Biochemist: A tryptophan sits in a loop beside the nonpolar helices of this site. The target is a STAS/SEC14 domain-containing protein from Gammaproteobacteria: MLRIAPFKSDAEHVVPLEVDGEIGAQDFSNIVSTIEKRLEQHDTLRLYVEIKSLGGMSASTVFSELKDSIKHWDRFDKLAVVTDVEGVRTATTVIDKLAPKLECKTYRFDERESARQWVTA

The starting design is an 84-residue minibinder: DSSSSWSDEEWKEFDKMQDELIEKAEELKKKARKSGDKKLMDKVYDIAFLLFAINIFAASSDEPFEDYKELLEEIRSIIEEAMQ

Predicted complex (target, then binder):
Amino acid sequence: MLRIAPFKSDAEHVVPLEVDGEIGAQDFSNIVSTIEKRLEQHDTLRLYVEIKSLGGMSASTVFSELKDSIKHWDRFDKLAVVTDVEGVRTATTVIDKLAPKLECKTYRFDERESARQWVTA
Amino acid sequence: DSSSSWSDEEWKEFDKMQDELIEKAEELKKKARKSGDKKLMDKVYDIAFLLFAINIFAASSDEPFEDYKELLEEIRSIIEEAMQ
């Protein structure tokens, strides 16, 4: 499941996402719709992503949805990833090299309040 | 302690393929910046997020390395087409 999660009520420039298990096409459609609405009200957005579980998910399915569905990546200036999944820190190297306007940081779940503060700042 | 079942040699190949793709994507980024072509720069961002997602899934997936190799090869094709 990929969904818009609860966040701080006064931080509308932050799109808070939760990933917990299998992601479907409707989940991507809902996220795209939310991003497009918030870009009507804000010049740039930020992403806060909690990854609780990736089980039951096909990498090729998510790859296809990302390739065709999500645009406006240049309109984001911060990405906070909260997860206890190993190896995620290596993934941020790609963002640092190819998308330098986007700051990307990883946090463990016991650090998630720090992630929320950083991404809102 | 990856949740992936890949061998050490498969992980080395994965890392090598990604490094090569990042180098090619940086060449595309340089071309996009020199030309001022926003569509090319948008393509660089797309590639960055596709590689980012592949890394996240590889860290926890039980899927075979060959499935990920096919995804990396698709990214190579995207870069090569954009460089034309």

Structural biologist: That tryptophan is the target's W73, which meets the binder's second helix. All structures and binding outcomes here are computed, not measured.

Biochemist: Take Y45->W + F49->Q + E74->D + I75->V. Y45 and F49 touch target W73; in helix 3, E74 salt-bridges target K67 and I75 touches target F63. Where does this variant stand?

Structural biologist: Predicted behind the start, which remains the working design. The binder shifts, Q49 hydrogen-bonds to target I70's backbone, and the salt bridge and position 75's contact disappear. The shorter side chains may not reach.

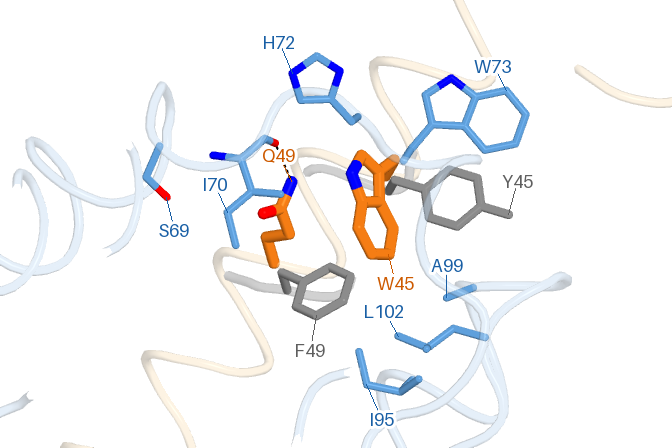
Y45->W and F49->Q near target I70, W73 and L102, with old side chains gray, new ones orange and target residues blue. Each close-up shows one of several predicted models, with close polar atoms joined by dashes; the text follows the consensus of the predictions, so the two can differ.

Biochemist: In helix 2, A48 touches target L98. Might A48->L be expected to bind more poorly?

Structural biologist: Yes, much poorer binding is expected. Leucine reaches target W73, V94, I95 and A99 too, but binder Y45 and F49 lose contacts, suggesting crowding.

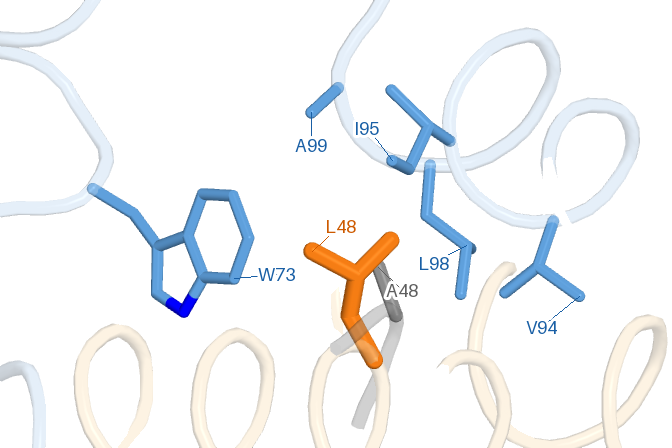
A48->L with target W73, V94, I95, L98 and A99.

Biochemist: N55, also in helix 2, lies against target A91. Is N55->V predicted to bind weaker or stronger?

Structural biologist: Stronger, the predictions say, so it becomes the working design. Valine keeps that contact and binder I56 joins it. A nonpolar side chain probably suits alanine better than an amide does.

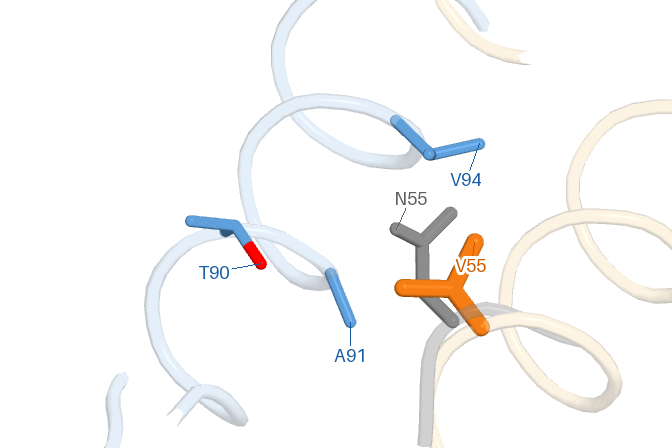
N55->V with target T90, A91 and V94.

Biochemist: Is S2->R + K29->R + F52->I + I56->Y a gain or a loss? S2 has no steady contact, helix 1's K29 hydrogen-bonds to target K97's backbone, F52 touches target L79, A91 and I95, and I56 touches A91.

Structural biologist: A predicted loss. R29 lacks the hydrogen bond, I52 misses target L79, and Y56 spreads toward target V85 and G87. Any of these could contribute.

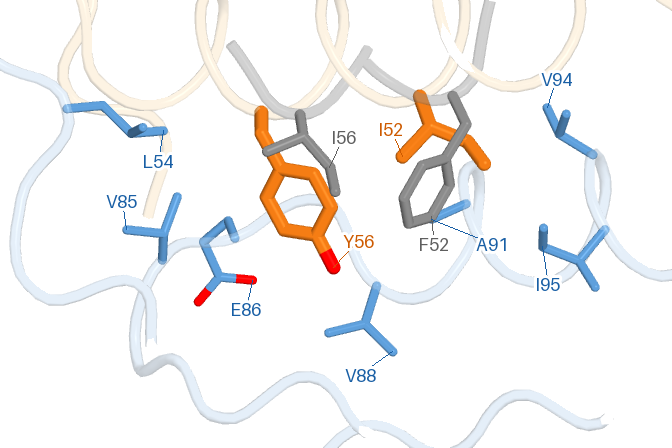
I56->Y and F52->I with target V85, A91, V94 and I95.

Biochemist: I54 rests on target F63. Does I54->N gain or lose predicted affinity?

Structural biologist: It loses predicted affinity. Asparagine makes no steady contact, presumably being too polar to cover the ring.

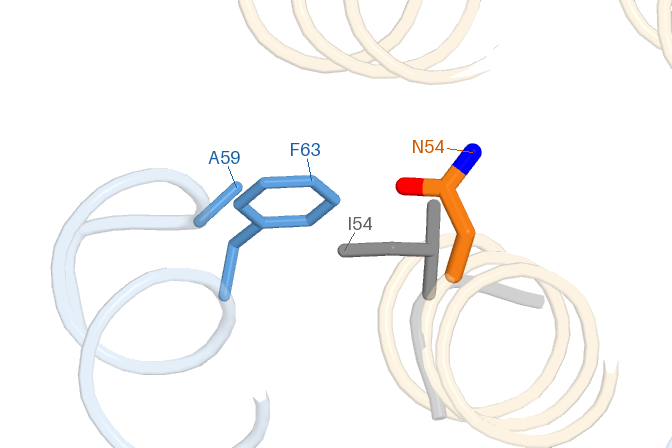
I54->N with target A59 and F63.

Biochemist: I56 meets target A91, and helix 3's Y68 meets target A59. Does I56->L + Y68->F weaken or strengthen modelled binding?

Structural biologist: Neither; predicted binding is steady, and the working design stays. L56 moves to target L54 and V88, while F68 keeps its contact. Both edits largely preserve the chemistry.

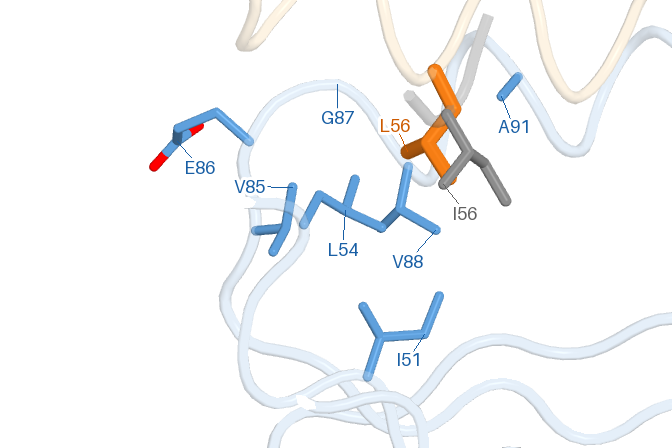
I56->L with target L54, V88 and A91.

Biochemist: Where does D42->E + L51->F + S60->P + L71->Q stand? D42 sits near like-charged target D74, L51 touches target V94, S60 touches target L54, and L71 spans target A59, S60 and F63.

Structural biologist: Far behind the working design, as modelled. The contacts persist, so they don't explain it. Proline might strain helix 2, or glutamine suit the target's ring poorly.

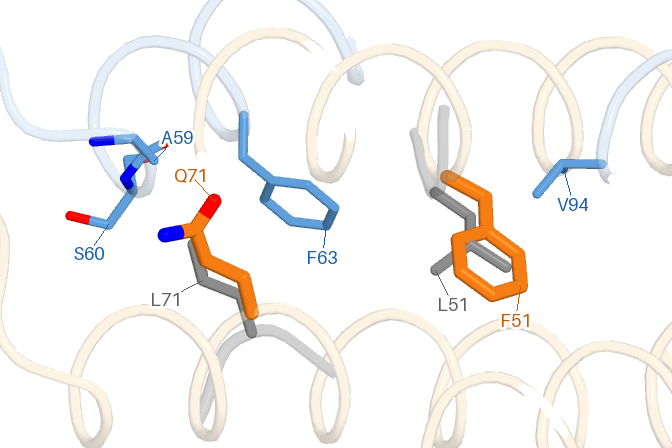
L71->Q and L51->F with target A59, S60, F63 and V94.

Biochemist: Might A25->Y + F52->Q be expected to bind more poorly? A25 touches target L98, and F52 sits among target L79, A91 and I95.

Structural biologist: Yes, far poorer binding is expected, and no reliable placement of the binder emerges. Tyrosine may be too bulky, or glutamine too polar for that pocket.

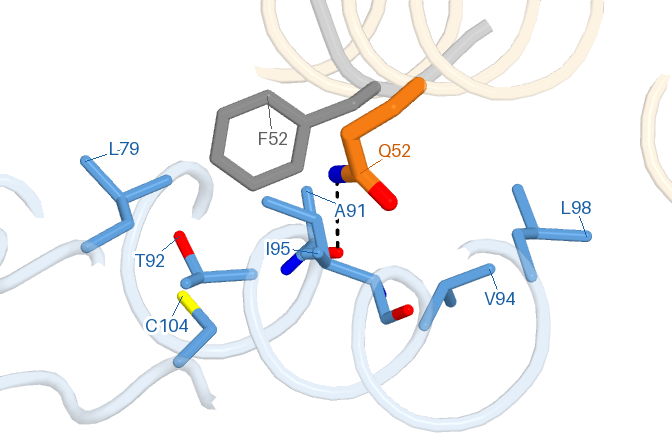
F52->Q with target L79, A91 and I95.

Biochemist: D46 grazes target I70 and W73; binder A59 grazes target V85 and E86. Is D46->L + A59->N predicted to bind weaker or stronger?

Structural biologist: Roughly equal in the predictions, so neither edit is kept. L46 reaches target K67 and W73, and N59 target G87, but binder E63 loses its hydrogen bond to target A59's backbone, perhaps offsetting that.

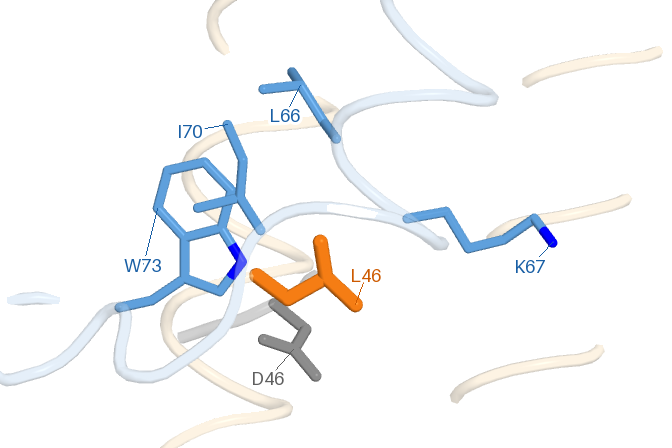
D46->L with target K67, I70 and W73.

Biochemist: Is E26->I + L71->N a gain or a loss? Helix 1's E26 touches target K97, and L71 covers target A59, S60 and F63.

Structural biologist: Seemingly a loss, by prediction. I26 only brushes the target and N71 keeps just F63, so thinner packing may be responsible.

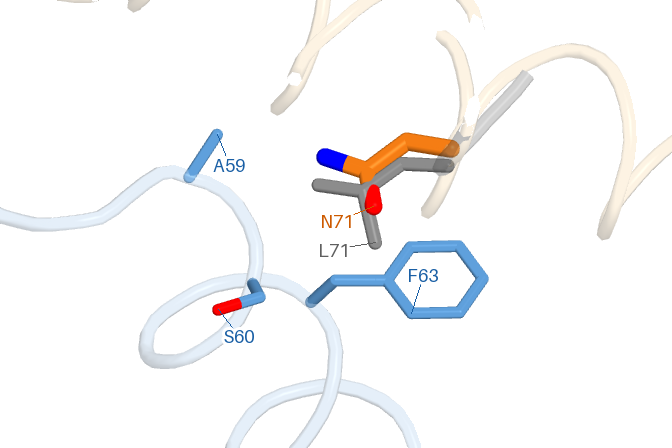
L71->N with target A59, S60 and F63.

Biochemist: Does E26->K + Y45->F gain or lose computed affinity? E26 meets target K97, and Y45 meets target W73, D74 and A99.

Structural biologist: It loses modelled affinity. F45 leaves target W73, and binder K29's hydrogen bond goes. K26 hardly touches target K97, possibly through charge repulsion.

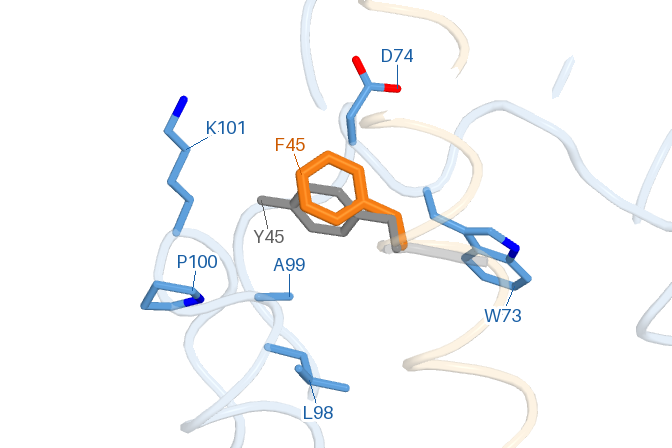
Y45->F with target W73, D74 and A99.

Biochemist: F49 contacts target W73, I95 and L102, while L71 lies on the target's F63 patch. Does F49->S + L71->V weaken or strengthen modelled binding?

Structural biologist: It weakens predicted binding. S49 hydrogen-bonds to target W73 but abandons I95 and L102, and V71 loses target S60. One hydrogen bond apparently cannot replace that packing.

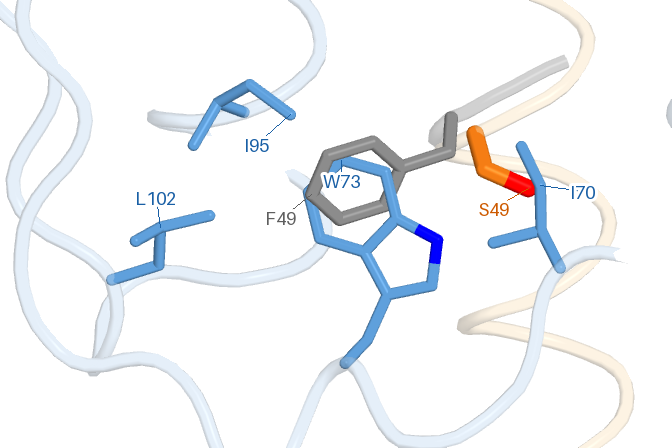
F49->S with target I70, W73, I95 and L102.

Biochemist: Where does L71->A alone stand, given leucine's contacts with target A59, S60 and F63?

Structural biologist: Predicted behind the working design. Alanine only skims target A59, and binder I54 and E63 lose contacts too. Leucine's nonpolar bulk seems to support this whole patch.

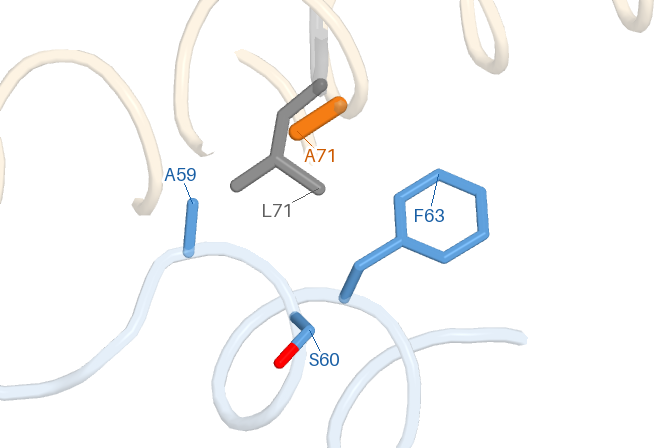
L71->A with target A59, S60 and F63.

Biochemist: Might E26->M + D42->N + D46->K + F57->M be expected to bind more poorly? E26 touches target K97, D42 neighbours target D74, D46 grazes target I70 and W73, and F57 touches target I23, L54 and V62.

Structural biologist: No; better binding is expected, making this the working design. M26 adds target L98, and binder M57 meets target M57, A59 and V62. N42 hydrogen-bonds to the backbone of target K71, W73 and D74, and K46 to that of K67. Trading charge repulsion for hydrogen bonds plausibly helps, though no edit is isolated.

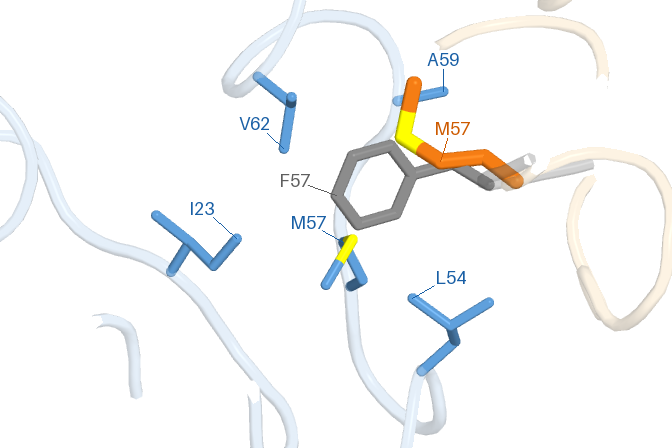
F57->M with target I23, L54, M57, A59 and V62.

Biochemist: In helix 1, I22 touches target K97 and K29 hydrogen-bonds to its backbone. Is I22->F + K29->L predicted to bind weaker or stronger?

Structural biologist: Much weaker, according to the predictions. The binder shifts and neither new residue holds a contact. Leucine cannot make lysine's hydrogen bond, which may help anchor this helix.

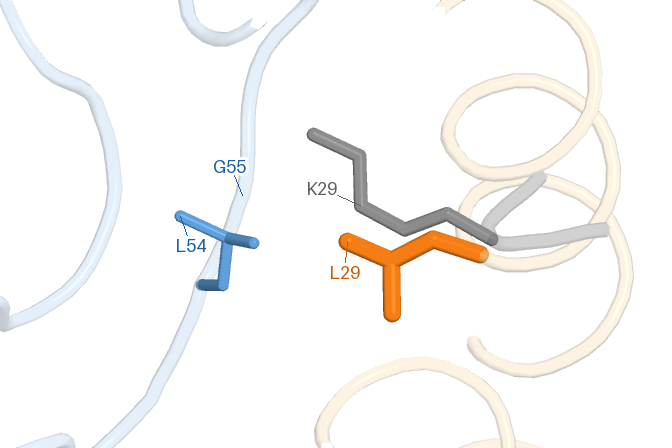
K29->L with target L54 and G55, the old binder laid onto the new pose.

Biochemist: Is A59->P + D67->V a gain or a loss? Binder A59 skims target V85 and E86, and helix 3's D67 has no steady contact.

Structural biologist: A predicted gain, and both edits are kept. P59 rests against target E86, V67 brushes target A59, and binder S60 regains target L54. Proline may reshape the end of helix 2, but these small changes explain little.

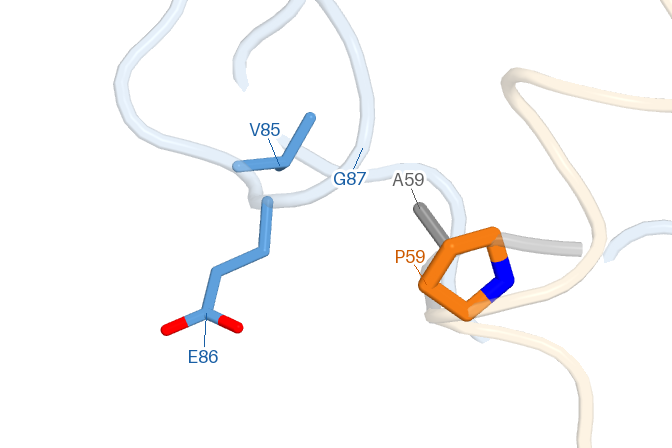
A59->P with target V85, E86 and G87.

Biochemist: Which design is best overall?

Structural biologist: That one, carrying E26->M + D42->N + D46->K + N55->V + F57->M + A59->P + D67->V. Its modelled interface is confident, and it is predicted to bind far better than the start: DSSSSWSDEEWKEFDKMQDELIEKAMELKKKARKSGDKKLMNKVYKIAFLLFAIVIMAPSSDEPFEVYKELLEEIRSIIEEAMQ

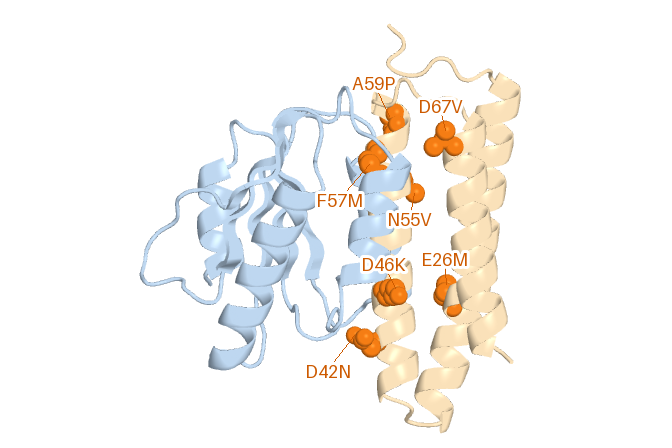
The final complex, with the target pale blue, the binder pale orange and side chains that differ from the start as orange spheres.

Biochemist: What does this target want from a binder?

Structural biologist: The predictions favor a nonpolar core: I54 and L71 on target F63, V55 on target A91, and a small residue at 48 against target L98. With less certainty, since these edits came in groups, they favor aromatic Y45 and F49 beside target W73, F52 against target I95, methionines at 26 and 57, and proline at 59. Around the rim, they favor K29, N42 and K46 hydrogen-bonding to the target's backbone, and E74 paired with target K67. They disfavor bulk at 48, small or polar replacements in the core, and possibly an acid beside target D74.